# A nanobody against a DUF1187 domain-containing protein

The starting design is a 126-residue nanobody that lies along a strand of its target, a DUF1187 domain-containing protein, while its CDR3 loop reaches toward a neighboring target loop.

Target sequence: MGTMKMAKKYQITAEVKKGDQEWASVALNRDSPMTEESLAKSFATVKKGFGNSKIDVQVRNFECVKV

Starting nanobody: QVQLQESGGGLVQAGGSLRLSCAASERLSSLGAIGWFRQGPGKEREFAAAIELREDILYYADSVKGRFTISRDNDKNTVYLQMNSLKPDDTAVYYCAASRKSYSFFDTRPESMDYWGQGTQVTVSS

Predicted starting complex, target first:
Amino acid sequence: MGTMKMAKKYQITAEVKKGDQEWASVALNRDSPMTEESLAKSFATVKKGFGNSKIDVQVRNFECVKV
Amino acid sequence: QVQLQESGGGLVQAGGSLRLSCAASERLSSLGAIGWFRQGPGKEREFAAAIELREDILYYADSVKGRFTISRDNDKNTVYLQMNSLKPDDTAVYYCAASRKSYSFFDTRPESMDYWGQGTQVTVSS
């Protein structure tokens, strides 16, 4: 069994818009690549009172580059 | 209960730099997200920058993108905000805030945060 590699990184950058909030910039580094669709699915919901609601997340200017 | 202690604020000339620190009373691995909000004179508290701690997702308001950089030091339980190319409009009290929920990362509203520091003043002169 080889040793797991920990040094390889991908840099993901994008702009995201969550619901009615303004566009904001996102950056992350990962050991594996990531798709725009996967980034959009990463979201959080803040609950108040009755039930959960799904929040629309839009992504633009997505880049995933090996660093 | 997580206590957050900001430091590093002060007076700086426009174009200058400051680094803010936010020390947490427990390991960062117990938190989902931590970040910075700011409140300028006569303004409402607004989001500036945050880090989602499990996947290292960095999130910046448009007003600070390219000038501010958020980072962390797990050994010191501390998050940093490096502020470069400061402008008078950056004058504000800067608050560190944290949430235990990682899924709240994309919710940049102050109401989504569980813990708050007391704030540190940053004043940028012309």

Residues are numbered sequentially along each chain, not by an antibody scheme. All structures and changes in binding here are computed, not measured.

The binder's Leu58 and Tyr60 pair backbone to backbone with the target's Ala27 and Ser25, while binder Ile57 and Tyr59 rest on target Leu28 and Val26. Lys65, in the binder's framework, forms a salt bridge with target Glu15 and a hydrogen bond with Ser25. CDR3 hydrogen-bonds to target Lys18 and Gln21.

Every swap is made in the binder, and each variant is compared with the incumbent, the best design so far.

## CDR2 and the target strand

Q: Leu58 pairs with and leans on the target's Ala27, and Phe106 makes a backbone hydrogen bond with its Lys18. What happens with Leu58 to Trp plus Phe106 to Ser?

A: Predicted affinity is lower, and the starting design stays. The variant has no reliable modelled position on the target, so its contacts cannot be read. A bulky indole might crowd the paired strands, or CDR3 might miss its ring, but the effects cannot be separated.

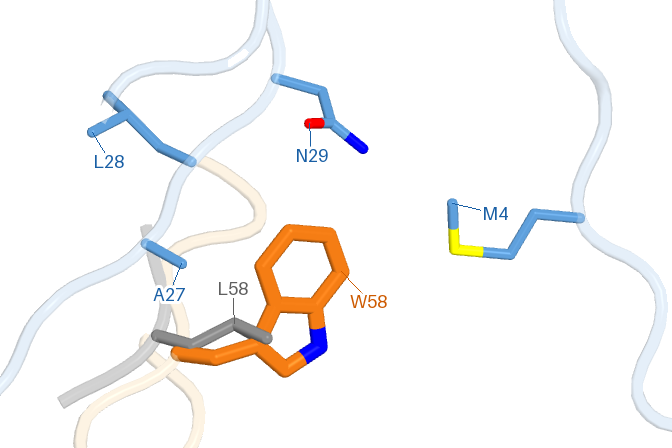
Leu58 to Trp near target Met4, Ala27, Leu28 and Asn29, with the old side chain gray, the new one orange and target residues blue. These views use one predicted model apiece and draw its polar contacts as dashes; the text follows the consensus of the predictions, so the two can differ.

Q: Asp56 only grazes the target's Ala27, Leu28 and Asn29. What does Asp56 to Tyr do?

A: Predicted binding is about the same, and the swap is not kept. Tyr56 still only brushes Ala27 and Leu28, so the position probably lies too far out for a ring to matter. Elsewhere, binder Phe105 gains a backbone hydrogen bond with Lys18, and binder Asp62 nears the like-charged Glu15.

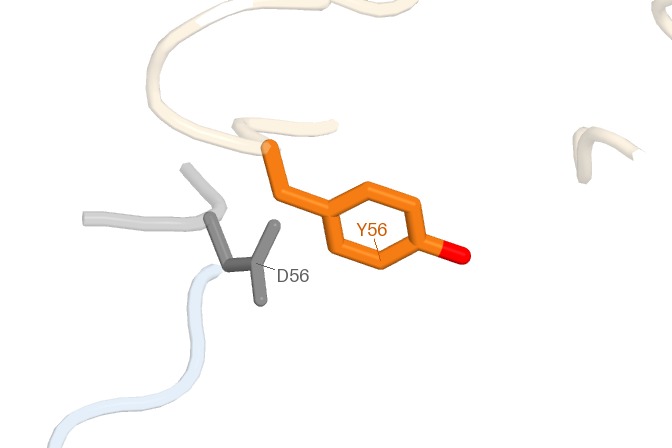
Asp56 to Tyr, with no target residue close enough to draw.

Q: How does Leu58 to Val fare, shortening the side chain that lies against target Ala27?

A: Predicted affinity hardly moves, so Leu58 stays. Valine preserves the backbone pairing and the packing on Ala27, while binder Arg109 settles against Gln21. Valine suits strands, and a backbone bond needs no long side chain, which may explain the tolerance.

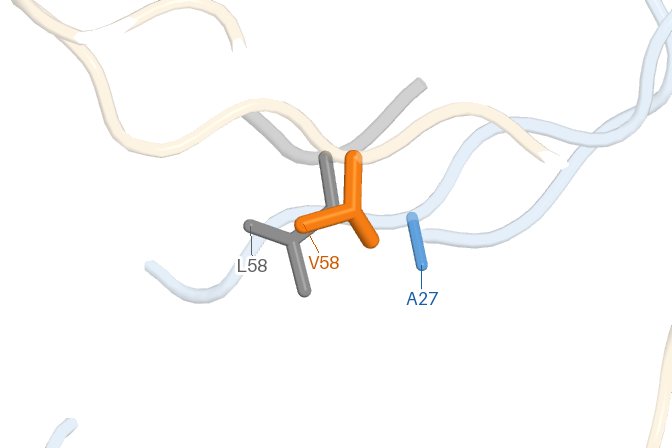
Leu58 to Val beside target Ala27.

Q: Tyr59 rests on target Val26, while Phe105 has no lasting contact. What follows from Tyr59 to Arg with Phe105 to Asp?

A: The pair is predicted to impair binding and is dropped. No dependable bound arrangement emerges. Replacing the ring over nonpolar Val26 with a charged group could be costly, but Asp105 may be responsible too.

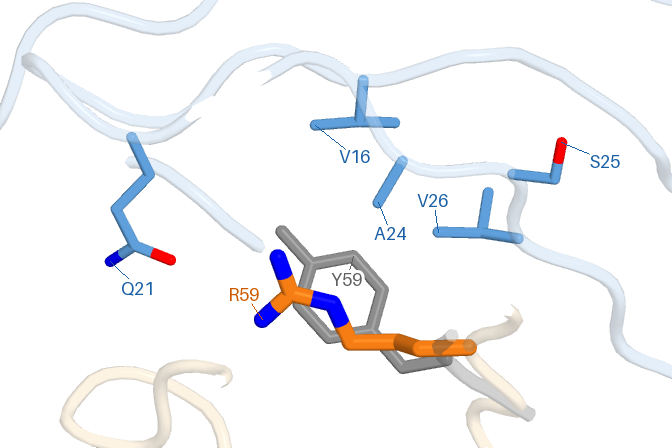
Tyr59 to Arg among target Val16, Gln21, Ala24, Ser25 and Val26.

## The flanks of the interface

Q: Neither Leu53 in CDR2 nor Ser104 in CDR3 touches the target consistently. What comes of Leu53 to Phe together with Ser104 to Gly?

A: Predicted affinity is higher, and this variant becomes the incumbent. Neither new residue makes a steady contact. Binder Arg109 now lies against Gln21, Leu58 stops packing on Ala27, and Asp62 approaches Glu15, none of which clearly explains the gain. Glycine might let CDR3 bend more comfortably, but neither swap is tested alone.

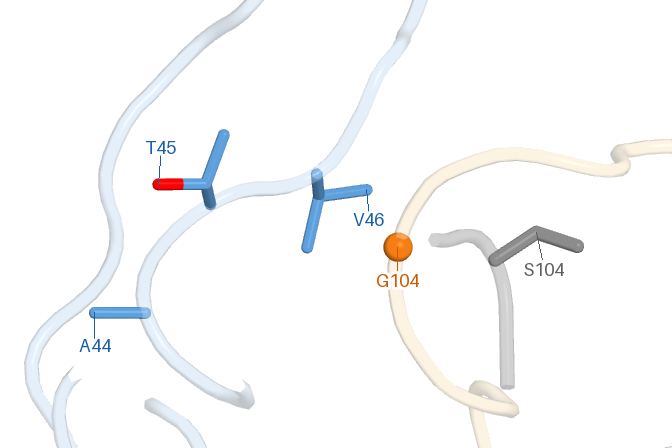
Ser104 to Gly near target Ala44, Thr45 and Val46.

Q: In this incumbent, Tyr103 lies against the target's Lys47. What is the effect of Tyr103 to Phe, which removes only a hydroxyl?

A: There is little change in predicted binding, and Tyr103 is retained. Phe103 has no persistent contact, and binder Arg109 comes off Gln21. Those contacts appear dispensable here.

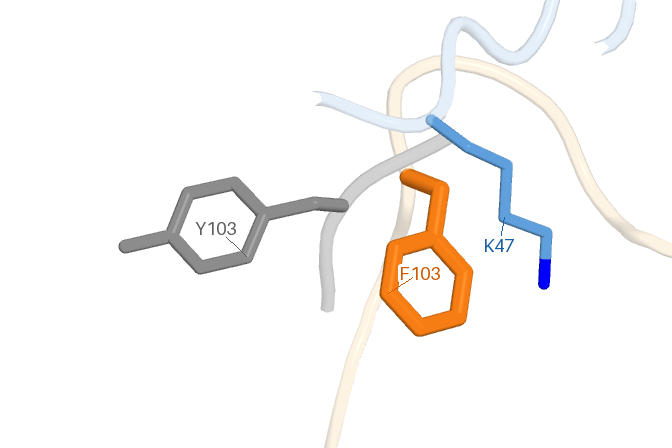
Tyr103 to Phe beside target Lys47.

## The target's Gln21 loop and the patch around Phe43

Q: Thr108 hydrogen-bonds with target Gln21 through backbone and side chain. What happens with Thr108 to Val, similar in shape but nonpolar?

A: Predicted affinity holds level, and the incumbent stands. Val108 loses the hydrogen bonding and only skims Gln21. Exposed polar groups can bond with water instead, so these bonds may bring little net benefit.

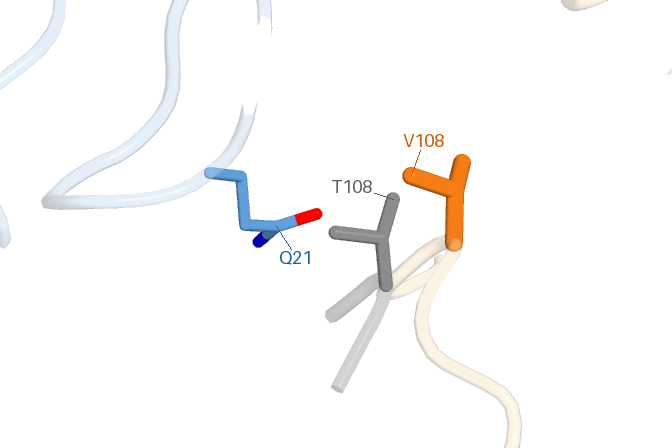
Thr108 to Val beside target Gln21.

Q: Ile57 sits against target Leu28. What about its isomer, in Ile57 to Leu?

A: Binding is predicted to be much the same, so Ile57 remains. Leucine keeps the Leu28 contact and also reaches Phe43 on the target's helix. Either aliphatic side chain seems to suit this greasy spot, and the extra contact brings no evident gain.

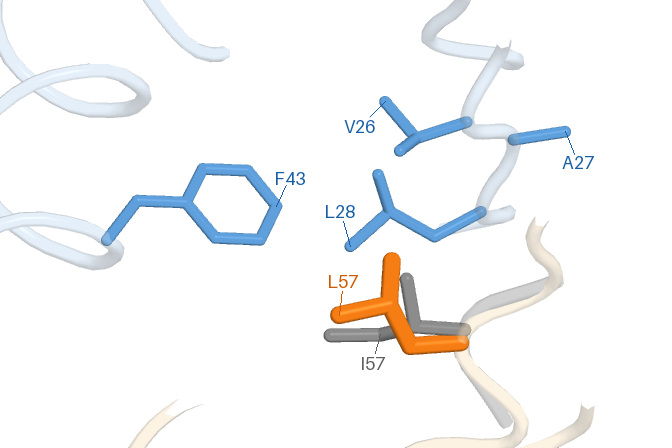
Ile57 to Leu among target Val26, Ala27, Leu28 and Phe43.

Q: Phe105 by now packs against target Phe43 and makes a backbone hydrogen bond with Lys18. How does Phe105 to Arg turn out?

A: It is predicted to improve binding greatly, and Arg105 joins Phe53 and Gly104 in the incumbent. Arginine lies against Ser42 and Phe43, without the Lys18 bond or any salt bridge. The contacts alone do not explain so large a gain. Perhaps a rigid ring fits awkwardly here, whereas a flexible chain can adapt and leave its charge in water.

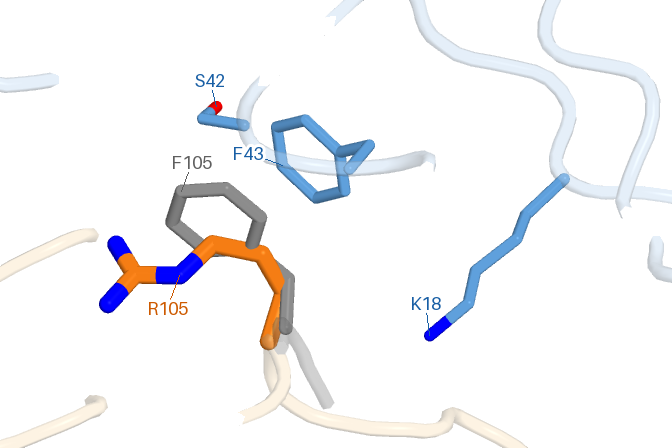
Phe105 to Arg near target Lys18, Ser42 and Phe43.

Q: Thr108 still has its backbone and side-chain hydrogen bonds with target Gln21. What does the larger swap Thr108 to Leu bring?

A: Predicted affinity is essentially unchanged, and the variant is set aside. Leu108 keeps only the backbone bond. As with valine, the threonine hydroxyl seems unnecessary.

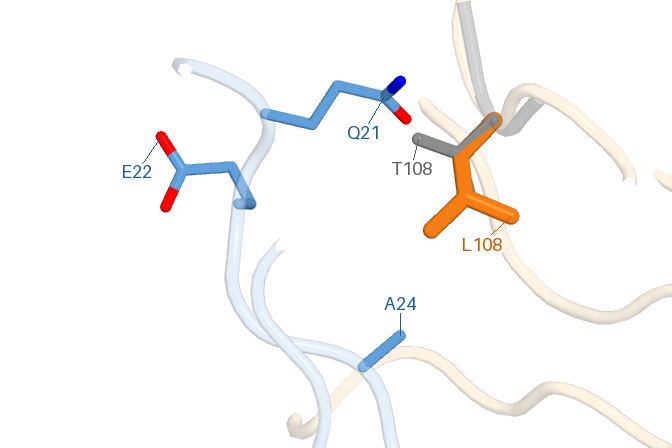
Thr108 to Leu near target Gln21, Glu22 and Ala24.

Q: Ile57 contacts target Leu28, and Arg105 contacts Ser42 and Phe43. What results from Ile57 to Met combined with Arg105 to Tyr?

A: Predicted affinity is far lower, and neither swap is kept. Yet Met57 touches Leu28 and Phe43, and Tyr105 meets the same residues arginine did. Touching a surface evidently differs from suiting it. The return of a ring at 105 is a plausible cause, although methionine may contribute.

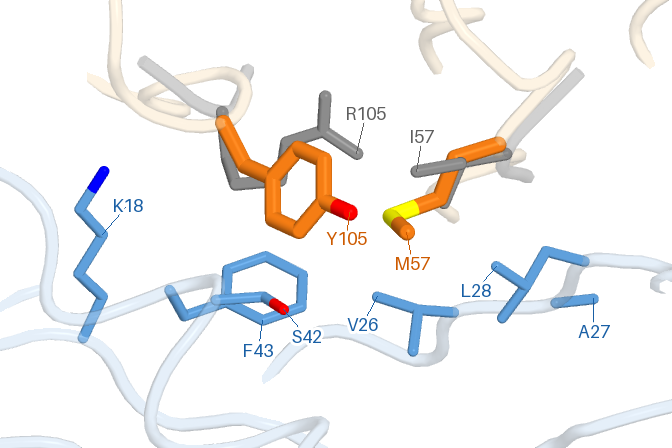
Arg105 to Tyr and Ile57 to Met near target Lys18, Val26, Leu28, Ser42 and Phe43.

Q: What if Arg105 to Gly removes the side chain lying on target Ser42 and Phe43 altogether?

A: Predicted binding stays about level, and the incumbent keeps arginine. Gly105 gives up that packing and only grazes Lys18, while binder Gly104 gains a backbone hydrogen bond with Lys18 and Asp107 moves against Gln21. These contacts may compensate. The result also suggests that the earlier gain owed more to losing phenylalanine than to adding a charge.

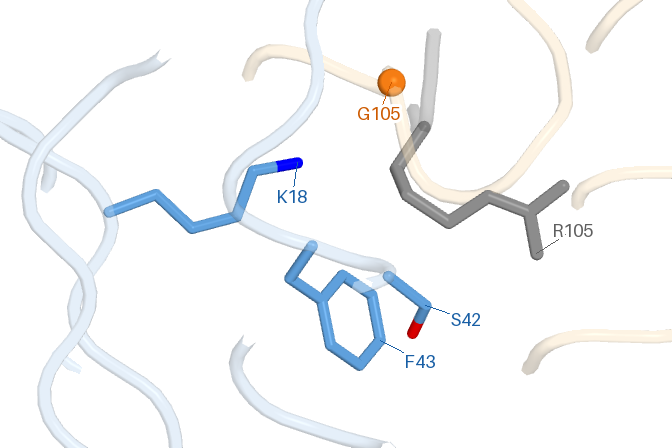
Arg105 to Gly near target Lys18, Ser42 and Phe43.

Q: Returning to Ile57 and its contact with target Leu28, how does Ile57 to His fare?

A: This single swap is predicted to impair binding severely, so isoleucine stays. Histidine touches more of the target, reaching Ser42 and Phe43 as well as Leu28. Since leucine is tolerated, the likely trouble is a flat, polar ring pressed into a largely nonpolar patch without a hydrogen-bond partner.

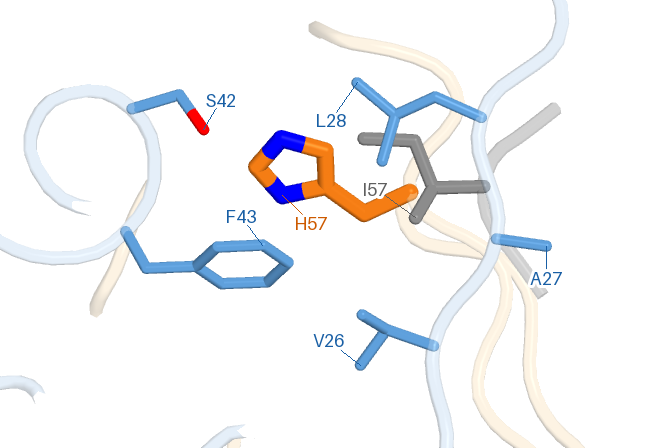
Ile57 to His among target Val26, Ala27, Leu28, Ser42 and Phe43.

Q: Arg105 lies on target Ser42 and Phe43, and Arg109 on Gln21. What happens with Arg105 to Phe plus Arg109 to Asn?

A: Predicted affinity is much lower, and the incumbent is unchanged. Phe105 still meets Ser42 and Phe43, while the shorter Asn109 scarcely reaches Gln21. Undoing the favorable swap at 105 could account for the loss, so the cost of Asn109 remains unknown.

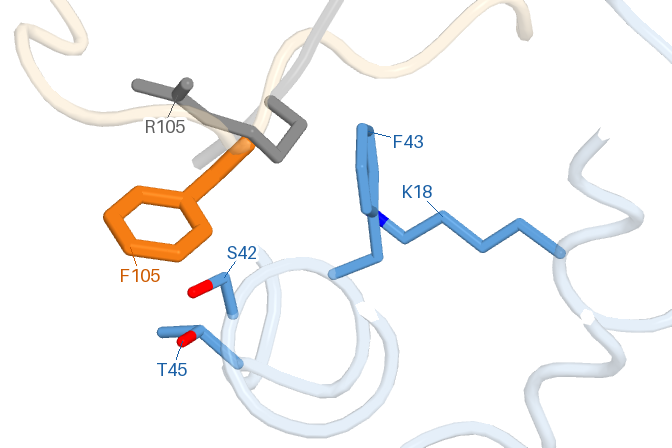
Arg105 to Phe near target Lys18, Ser42, Phe43 and Thr45.

Q: Phe106 now only brushes target Lys18, and Thr108 hydrogen-bonds with Gln21. What comes of Phe106 to Ile with Thr108 to Ile?

A: Together they are predicted to improve binding, and both enter the incumbent. Ile108 keeps the backbone bond and packs against Gln21, while Ile106 lightly touches Lys18 and Gln21. Binder Asp107 also closes on Gln21, and Lys65 loses its hydrogen bond to Ser25. A snugger fit around the glutamine may be the reason. Valine and leucine at 108 were neutral, however, and neither isoleucine can be credited separately.

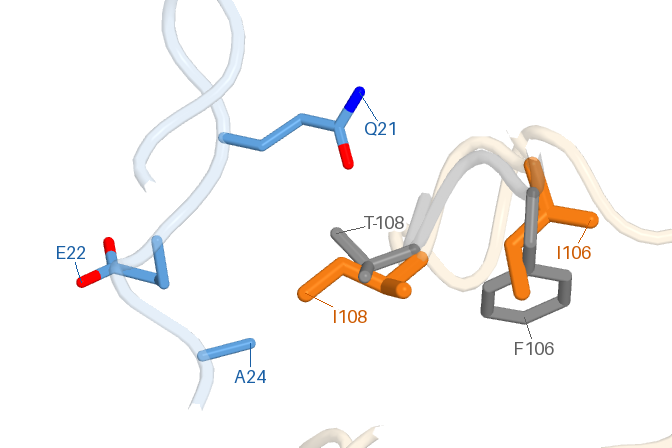
Thr108 to Ile and Phe106 to Ile, with target Gln21, Glu22 and Ala24.

## The edge of CDR2

Q: Asp56 makes only glancing contact with target Ala27 and Leu28. What does Asp56 to Ser change?

A: Predicted affinity is about the same, and Asp56 stays. Serine sits just as loosely by those residues. With tyrosine also neutral, neither size nor charge seems to matter much here.

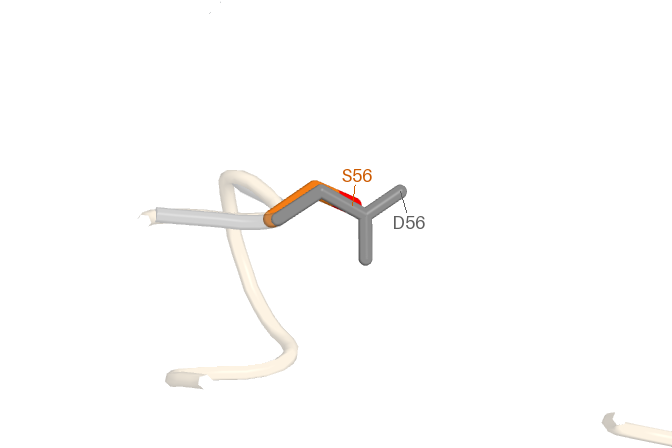
Asp56 to Ser, with no target residue near enough to be shown.

## What the target wants

The best design carries Leu53 to Phe, Ser104 to Gly, Phe105 to Arg, Phe106 to Ile and Thr108 to Ile. Its predicted affinity is far higher than the starting design's, and its interface is modelled with confidence.

Best design: QVQLQESGGGLVQAGGSLRLSCAASERLSSLGAIGWFRQGPGKEREFAAAIEFREDILYYADSVKGRFTISRDNDKNTVYLQMNSLKPDDTAVYYCAASRKSYGRIDIRPESMDYWGQGTQVTVSS

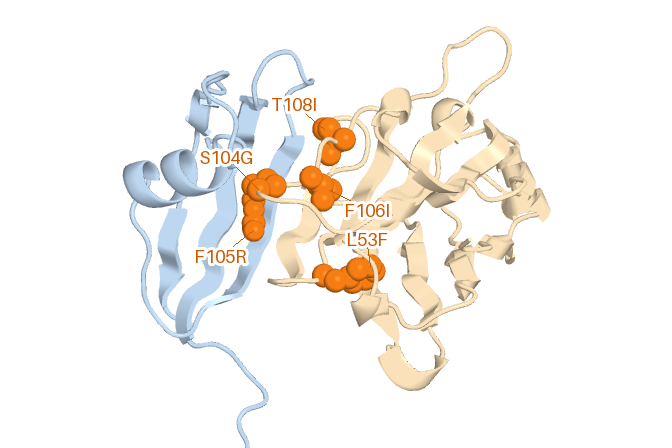
The whole final complex, with the target pale blue, the binder pale orange and side chains that differ from the start as orange spheres.

The predictions favor keeping the strand pairing of binder Leu58 and Tyr60 with target Ala27 and Ser25, alongside the salt bridge from Lys65 to Glu15. Position 57 suits isoleucine or leucine against Leu28, and 58 accepts leucine or valine. Tyr59 covers Val26 and Phe43 in the best design, while position 56 appears permissive.

In CDR3, they favor arginine or glycine at 105. In the best design, Arg105 rests on target Phe43 and has a backbone hydrogen bond with Lys18, and Tyr103 lies against target Lys48. Isoleucines at 106 and 108 are favored as a pair, as are Phe53 and Gly104. Binder Asp107, Ile108 and Arg109 gather around Gln21, with Arg109 also forming a salt bridge to target Asp20.

The predictions argue against histidine at 57 and phenylalanine at 105. Tyr105, Asp105, Met57, Trp58, Arg59, Ser106 and Asn109 call for caution, though each appears only alongside another swap. This target seems to reward side chains that fit its surface more than those that simply touch more of it.